# Side-chain swaps in a minibinder against a DUF2958 protein

The starting design is a 66-residue minibinder that lays its N-terminal tail, its first helix and the loop that follows across the target, a DUF2958 domain-containing protein from Hyphomicrobiales. All structures and outcomes here are computed, by comparing predicted interfaces, and none is measured.

Target sequence: MKIFTKEILDQLAANGAATRAAQNAGQREPDHVPVVKVFNPYGDATWLLTESDPAEPDRLYGLCDLGMGEPELGYVARSEMESVRVNIGGHGLPLERDLYWSTEEPLSVHTERARQARRIMS

Starting binder: QTYSDRAFLALQLLRAEVRREVRREAGETEEDRNRRYSPEEDRRLQERYQPIAREVLAAIRAEEAQ

Folding the sequences together gives this model.
């Protein structure tokens, strides 16, 4: 049931801090490996998330696919994701973390693959 | 406080629309489509998103309460 574990949140924050440091130094931003895959088990929405914003930790960054053929990089609020209840037969069911998913490919690879396929292929 | 999947989708579509508006005003190129927002773009996005999001949520919740 827990979408974001402490370990996941710590890694998202570390990645966000690294991105901010590169930005502040005028350097190229890191191409992070996604930390967590979140999805709607009763729909087509999927997120591959890499970072949380050091200045606003509720803001998560990654590849967002709403199931409408337009996967794109963007932000989502952690609090909004944790608050979703999908109505299935009068039951409010949460979004889920893919418990057995991992990747070694950076976000840019996932993004290009998803753009060609018009959906996250992970 | 919870969100229906309909409310959540509406909020995510709103974020996408506001993002496109901010980028277009900044002279978006194809390269920019997949780049991260600058701090200035972030500020504009947040300022636009929040008040519209409140109105969208209120409208959806009122409809759902019927």
């Amino acid at each position: 049931m827990k979408i974001f574990t402490k370990e996941i949140l710590d890694q998202l924050a570390a990645n966000g801090a690294a991105t901010r440091a590169a930005q502040n130094a005028g350097q190229r931003e890191p191409d992070h490996v996604p930390v967590v895959k979140v999805f709607n088990p009763y729909g087509d929405a999927t997120w591959l998330l890499t970072e949380s914003d050091p200045a606003e930790p509720d803001r998560l960054y990654g590849l967002c696919d709403l199931g409408m053929g337009e996967p794109e990089l963007g932000y989502v609020a952690r609090s909004e994701m944790e608050s979703v209840r999908v109505n299935i037969g009068g039951h409010g069911l949460p979004l889920e973390r893919d418990l057995y998913w991992s990747t070694e490919e950076p976000l840019s690879v996932h993004t290009e693959r998803a753009r060609q396929a018009r959906r996250i292929m992970s | 406080q919870t969100y229906s999947d309909r409310a959540f989708l509406a909020l995510q579509l709103l974020r996408a629309e506001v993002r496109r508006e901010v980028r277009r005003e900044a002279g978006e190129t194809e390269e920019d489509r997949n780049r991260r927002y600058s701090p200035e773009e972030d500020r504009r996005l947040q300022e636009r998103y929040q008040p519209i999001a409140r109105e969208v949520l209120a409208a959806i919740r009122a409809e759902e309460a019927q």

At the N-terminal end, binder Tyr3 and Asp5 form backbone hydrogen bonds with the target's Ser83–Arg85 stretch. On the first helix, binder Phe8 nestles into a largely hydrophobic patch, Leu9 and Leu13 meet target Leu66, and Gln12 and Arg15 engage target Glu80. In the loop, binder Arg36 pairs with target Glu29 and Glu51, while Asp42 on the second helix pairs with target Arg59.

Each candidate is made from the best design so far, called the parent, and is compared with it. Every swap is in the binder.

## The connecting loop and the target's Arg115

The first candidate, N34D with L45I, is predicted to be strongly affinity-enhancing. Binder Asn34 rests against target Leu73. Aspartate, nearly identical in shape, keeps that contact and adds a salt bridge to target Arg115, against which binder Arg33 now also settles. Position 45, on the second helix, has no lasting contact with the target as either residue. The new charge pair is the likelier explanation, although the two swaps are not separated. Both are carried forward.

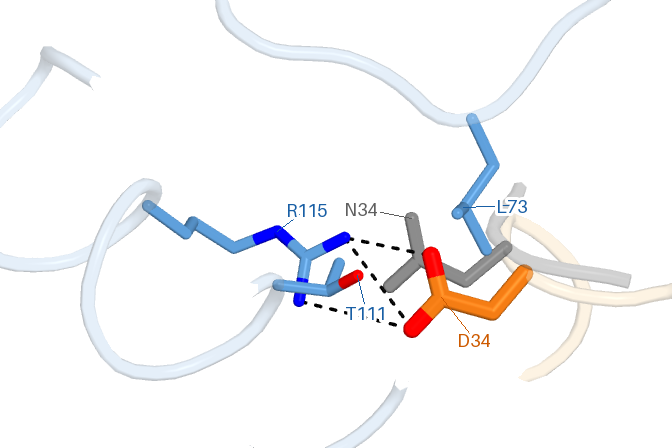
N34D beside target Leu73, Thr111 and Arg115, with the old side chain in gray, the new one in orange and target residues in blue. Throughout, dashed lines are the polar contacts of just the one model drawn; only those that persist from model to model count as bonds in the text.

As for R33A, this candidate is predicted to bind more loosely. Binder Arg33 lies against target Arg115 despite their shared positive charge, and alanine gives up that contact. Arginines can stack through their flat guanidinium groups, so the packing may be worth more than the repulsion costs. Gains elsewhere, including binder Leu13 against target Met68, do not compensate, and the parent stands.

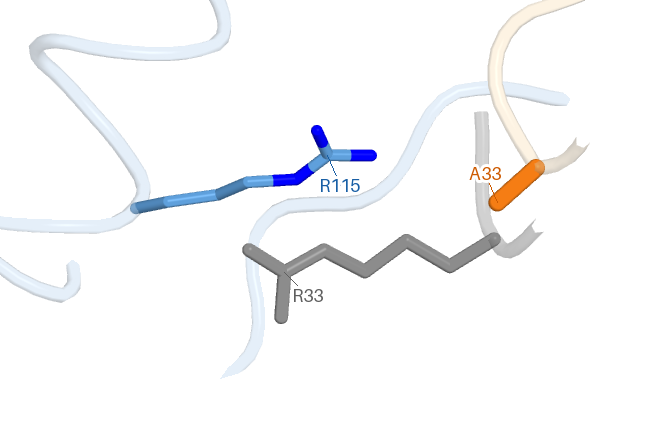
R33A beside target Arg115.

## The N-terminal tail and the loop

With Y3N and D34N in place, predicted binding falls sharply. In the tail, binder Asn3 loses both the tyrosine's contact with target Glu80 and its backbone hydrogen bonds to target Ser83 and Arg85. The tail appears to shift, as binder Thr2 leaves Arg85 and Ser4 bonds to it instead. In the loop, binder Asn34 forfeits the salt bridge to target Arg115 and only brushes the surface. Either change could account for the fall, and neither is kept.

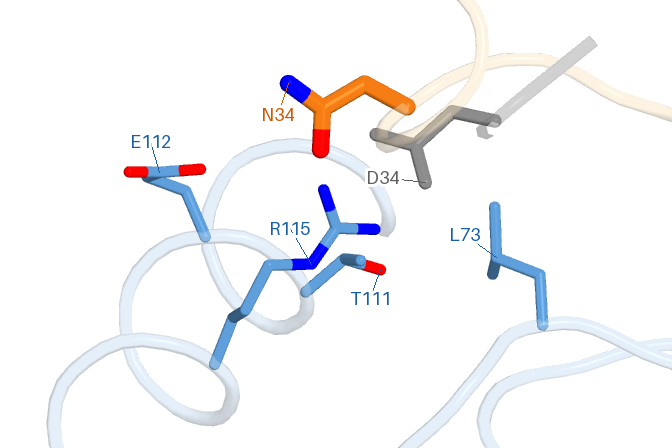
D34N among target Leu73, Thr111, Glu112 and Arg115.

Candidate Y3T is computed to be affinity-enhancing. Binder Thr3 gives up the ring's contact with target Glu80 but preserves the backbone pairing, and it both hydrogen-bonds to target Ser83 and nestles against it. Threonine's branched side chain also suits an extended backbone, which may help hold the tail alongside the target. This candidate becomes the parent.

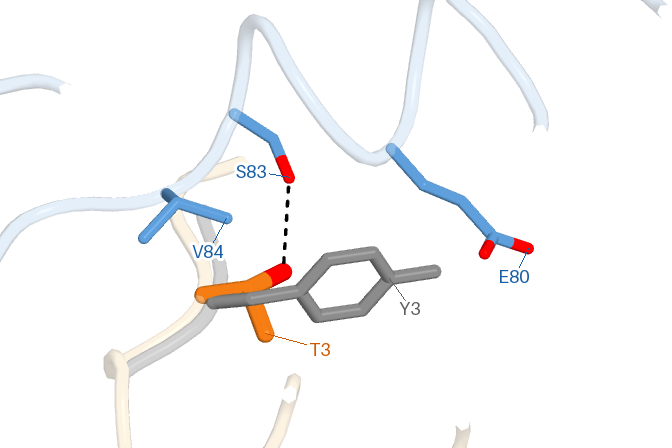
Y3T with target Glu80, Ser83 and Val84.

## The loop's arginines

R33A, repeated on the Thr3 parent, is again expected to bind more loosely. The contact with target Arg115 disappears as before, and a new hydrogen bond from binder Tyr49 to target Glu80 does not make up for it. The same result in two backgrounds strengthens the case for Arg33, which stays.

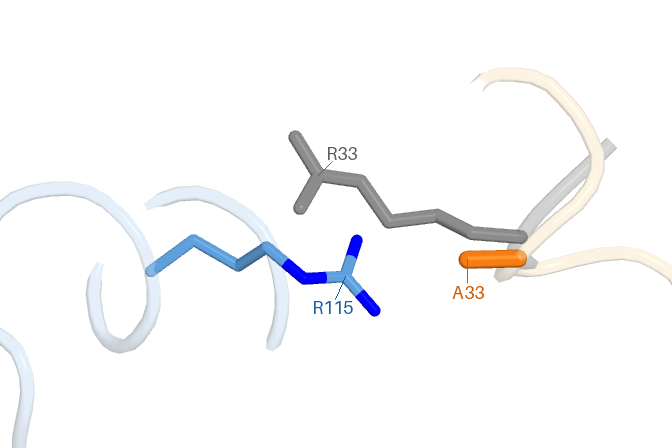
R33A next to target Arg115.

With R36Y in place, modelled binding falls. Binder Arg36 lies against target Glu29 and Tyr61 and forms salt bridges with Glu29 and Glu51. Tyrosine fills the site, touching all of these and target Thr19, and it hydrogen-bonds to Glu51, but it carries no charge. This acidic site seems to value a cation above extra packing, so Arg36 is retained.

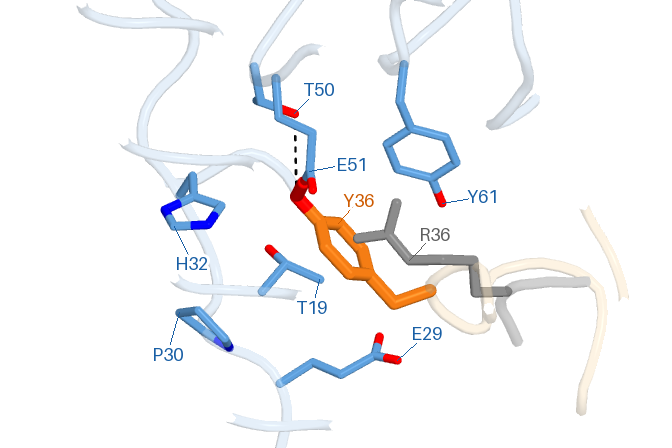
R36Y with nearby target residues, including Thr19, Glu29, Glu51 and Tyr61.

Candidate R33E is predicted to be strongly affinity-lowering. Charge alone would suggest that a glutamate suits target Arg115, yet binder Glu33 makes no stable contact with the target. Binder Arg20 also loses a salt bridge to target Glu72. One possibility is that another acid beside binder Asp34 unsettles the loop, though the contacts do not establish this. The swap is dropped.

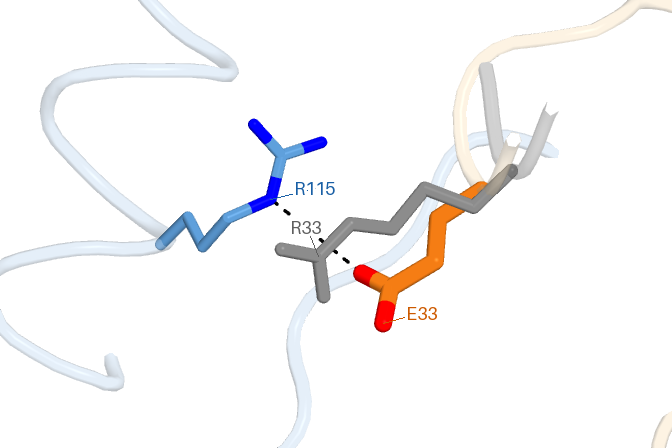
R33E beside target Arg115.

## Along the target's Ser83–Val86 stretch

Turning to D5V, the candidate is predicted to bind about as tightly as the parent. At the start of the first helix, binder Asp5 touches target Val86 and shares a backbone hydrogen bond with target Arg85. Valine loses that bond but lies against both target Val84 and Val86. Added hydrophobic contact plausibly balances the loss, and the parent keeps Asp5.

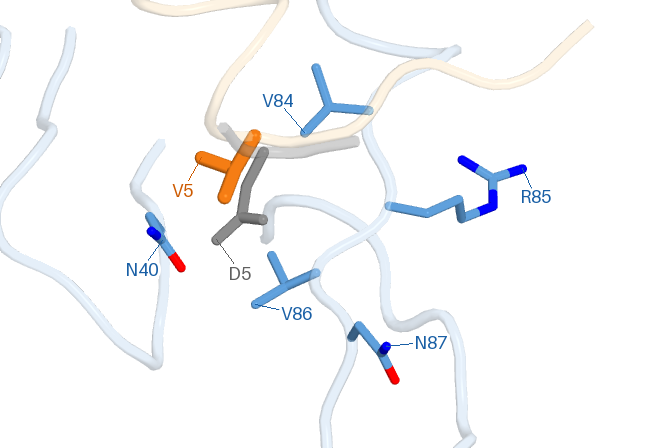
D5V with target Asn40, Val84, Arg85, Val86 and Asn87.

With T3A in place, computed binding falls steeply. Binder Ala3 still pairs its backbone with target Ser83 and Arg85, but the threonine's additional hydrogen bond and packing with Ser83 are gone. Because the backbone bonds survive, this comparison points to the side chain itself as an important contributor. Thr3 stays.

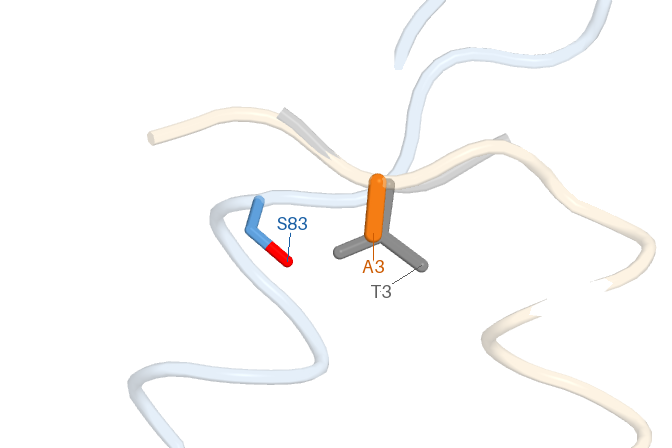
T3A beside target Ser83.

Candidate T3W is modelled as affinity-lowering. Tryptophan behaves much like the earlier tyrosine, keeping the backbone pairing and leaning on target Glu80 without threonine's close fit to Ser83. The penalty is smaller than for alanine, which suggests that a ring recovers part of what the small polar side chain provides. The parent is unchanged.

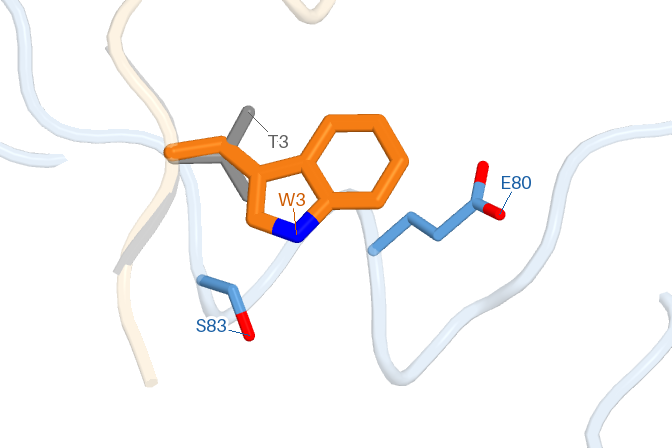
T3W with target Glu80 and Ser83.

## The target's Glu29–Glu51 patch and other sites

The candidate combining R33E and R36Q is expected to bind far more loosely. Its position on the target cannot be predicted reliably, so there are no new contacts to interpret. In the parent, these arginines engage target Arg115 and the acidic Glu29–Glu51 patch. R33E is already very costly alone, which leaves the share due to R36Q unknown. Neither swap is kept.

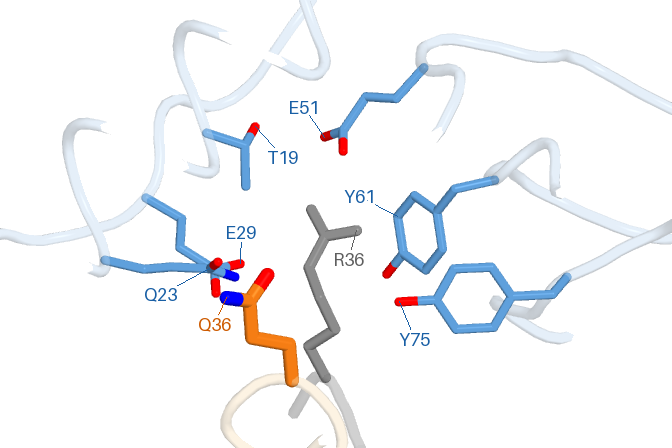
R36Q laid onto the parent's pose, near target residues including Glu29, Glu51 and Tyr61.

With L13Y and R36Y in place, predicted binding falls. On the first helix, binder Tyr13 meets target Leu66 as leucine does. Binder Tyr36 touches target Glu29 and Tyr61 and makes a backbone hydrogen bond to Glu29, but the salt bridges are lost, as is the backbone bond from binder Asp5 to target Arg85. The outcome resembles that of R36Y alone and says little about L13Y. The parent stands.

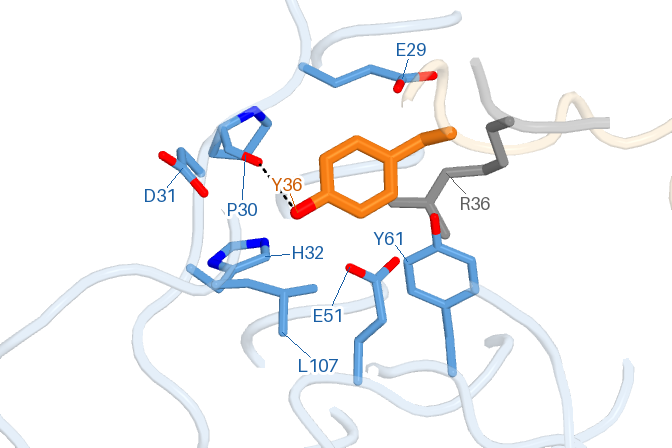
R36Y among target residues including Glu29, His32, Glu51 and Tyr61.

The pairing of T3L with R36V is computed to be strongly affinity-lowering. No dependable arrangement of the complex emerges, so any explanation rests on the parent's contacts. Leucine has no hydroxyl to offer target Ser83, and valine has neither the reach nor the charge for target Glu29 and Glu51. Weakening separate anchors together may be too much for this interface, and both swaps are discarded.

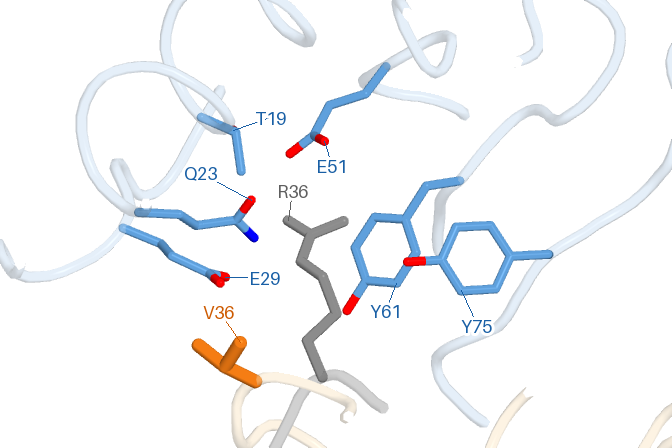
R36V laid onto the parent's pose, with target residues including Glu29, Glu51 and Tyr61.

## The face of the first helix

In the case of A16S, the candidate is predicted to bind much like the parent. Binder Ala16 only grazes target Glu72, whereas serine hydrogen-bonds to it. Polar groups must give up water to bond with each other, which may be why the new interaction brings no clear gain. Ala16 remains.

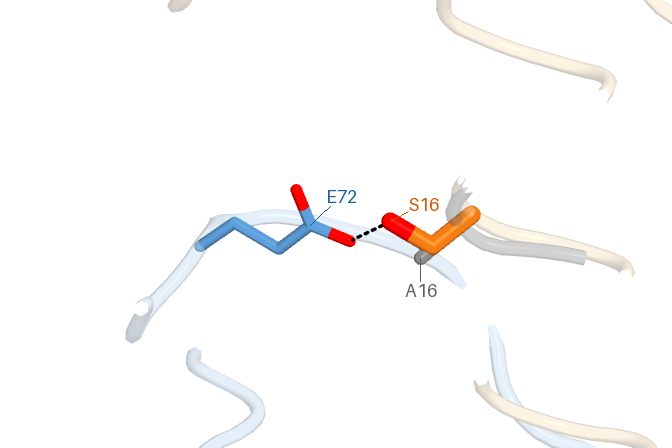
A16S beside target Glu72.

With T2V and L9V in place, modelled binding falls. In the tail, binder Val2 rests on target Arg85 as threonine does. On the helix, the shorter Val9 no longer reaches target Leu66 and merely skims Met68. Lost hydrophobic packing at position 9 is the more evident cause, though neither swap is tested alone. Both are dropped.

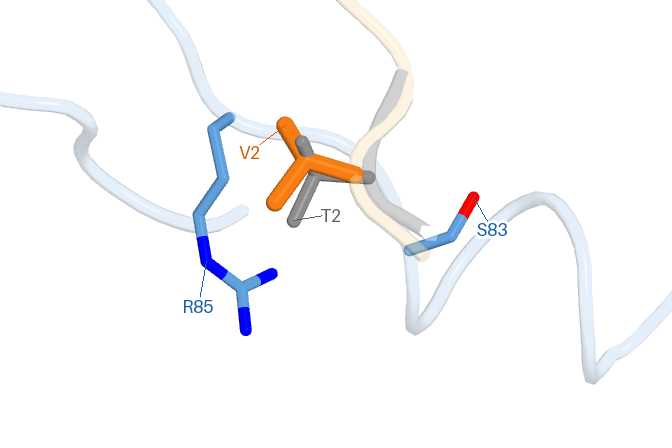
T2V with target Ser83 and Arg85.

Candidate Q12I is predicted to be strongly affinity-lowering. Binder Gln12 lies against target Leu66 while its amide hydrogen-bonds to target Glu80. Isoleucine keeps only the Leu66 contact. The missing bond may contribute, as may the poorer fit of a branched, nonpolar side chain on a helix next to a carboxylate. The parent keeps Gln12.

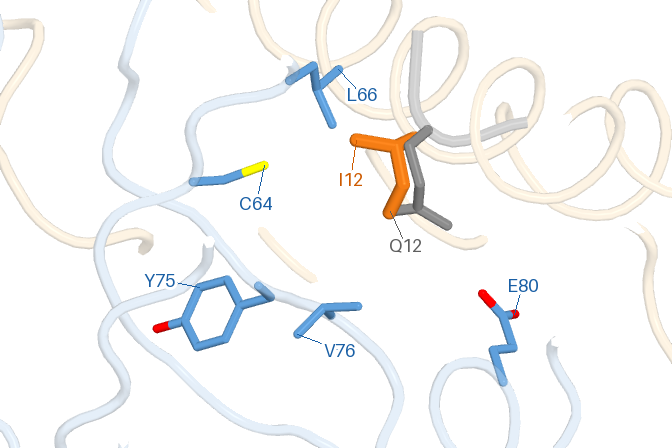
Q12I among target Cys64, Leu66, Tyr75, Val76 and Glu80.

## Around the target's Tyr75, Val76 and Arg59

As for Y37S, this candidate is expected to bind more tightly. In the loop, binder Tyr37 leans on target Tyr75, whereas serine makes only glancing contact with it and with target Arg59. Neighboring binder Arg36 gains a hydrogen bond to Tyr75, while binder Phe8 loses contact with target Val76. Removing the ring may let the loop settle more comfortably, but the contacts do not fully explain the gain. Ser37 is carried forward.

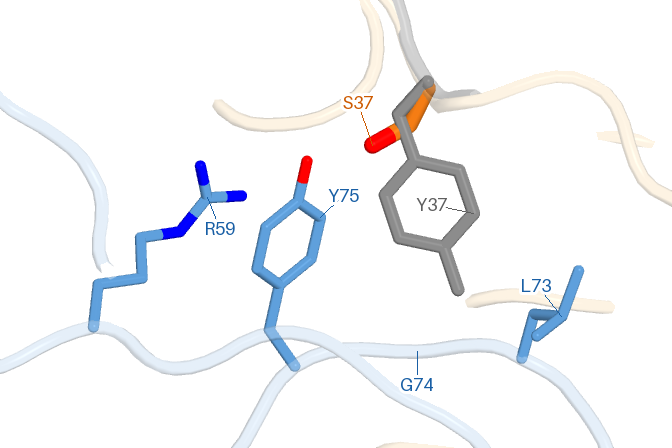
Y37S with target Arg59, Leu73, Gly74 and Tyr75.

With F8R and Q12F in place, computed binding falls sharply, and the binder has no well-defined placement. In the parent, binder Phe8 sits among target Trp47, Glu80, Met81 and Val84. Arginine would bring a charge into this mostly nonpolar patch, while phenylalanine at position 12 would add bulk and remove the amide that bonds to Glu80. The two effects cannot be separated, and neither swap is kept.

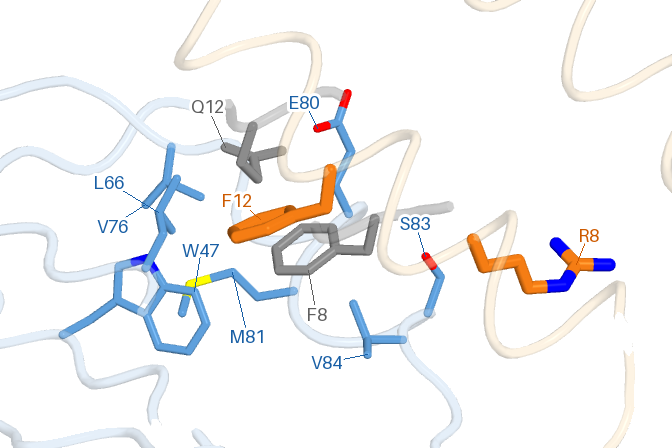
F8R and Q12F with target residues including Trp47, Leu66, Glu80, Met81 and Val84.

Candidate D42S is modelled as affinity-enhancing. On the second helix, binder Asp42 forms a salt bridge with target Arg59, whereas serine only brushes that residue and target Asp53. Contacts shift elsewhere too: binder Phe8 and Gln12 meet target Val76, and binder Arg15 meets target Tyr75. Meanwhile, binder Gln12, Arg19 and Arg36 lose their polar links to target Glu80, Glu72 and Tyr75, respectively. Better helix packing, perhaps with less repulsion from Asp53, may outweigh these losses. The swap is kept.

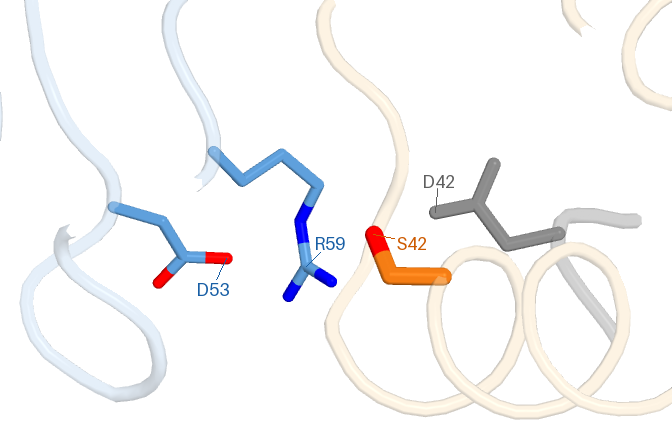
D42S beside target Asp53 and Arg59.

## The whole interface

The best design carries Y3T, N34D, Y37S, D42S and L45I. It is predicted to bind far better than the starting design, and its interface is modelled with confidence.

Final binder: QTTSDRAFLALQLLRAEVRREVRREAGETEEDRDRRSSPEESRRIQERYQPIAREVLAAIRAEEAQ

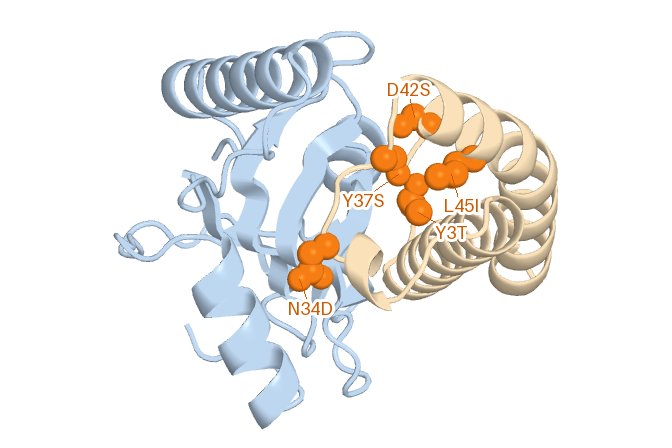
The final complex, with the target in pale blue, the binder in pale orange and side chains that differ from the start as orange spheres.

In the binder's tail, the predictions favor backbone pairing with target Ser83 and Arg85, with threonine at position 3 to fit against Ser83 and hydrogen-bond to it. Aromatic residues serve less well there, and alanine much less well.

On the first helix, they favor keeping Phe8 in the hydrophobic patch and Leu9 within reach of target Leu66, although both preferences rest on paired swaps. Position 12 prefers glutamine to isoleucine, probably for shape as well as polarity, since the best design lacks its hydrogen bond to target Glu80. Valine at position 5 and serine at position 16 make little difference.

In the loop, the predictions favor Arg36 for the target's acidic Glu29–Glu51 patch, and Arg33 together with, most likely, Asp34 for target Arg115. Small, neutral serine is preferred to tyrosine at position 37 and to aspartate at position 42 on the second helix. The changes to avoid here are removing the positive charge at position 36 and shortening Arg33 or reversing its charge, however unfavorable it may look beside another arginine.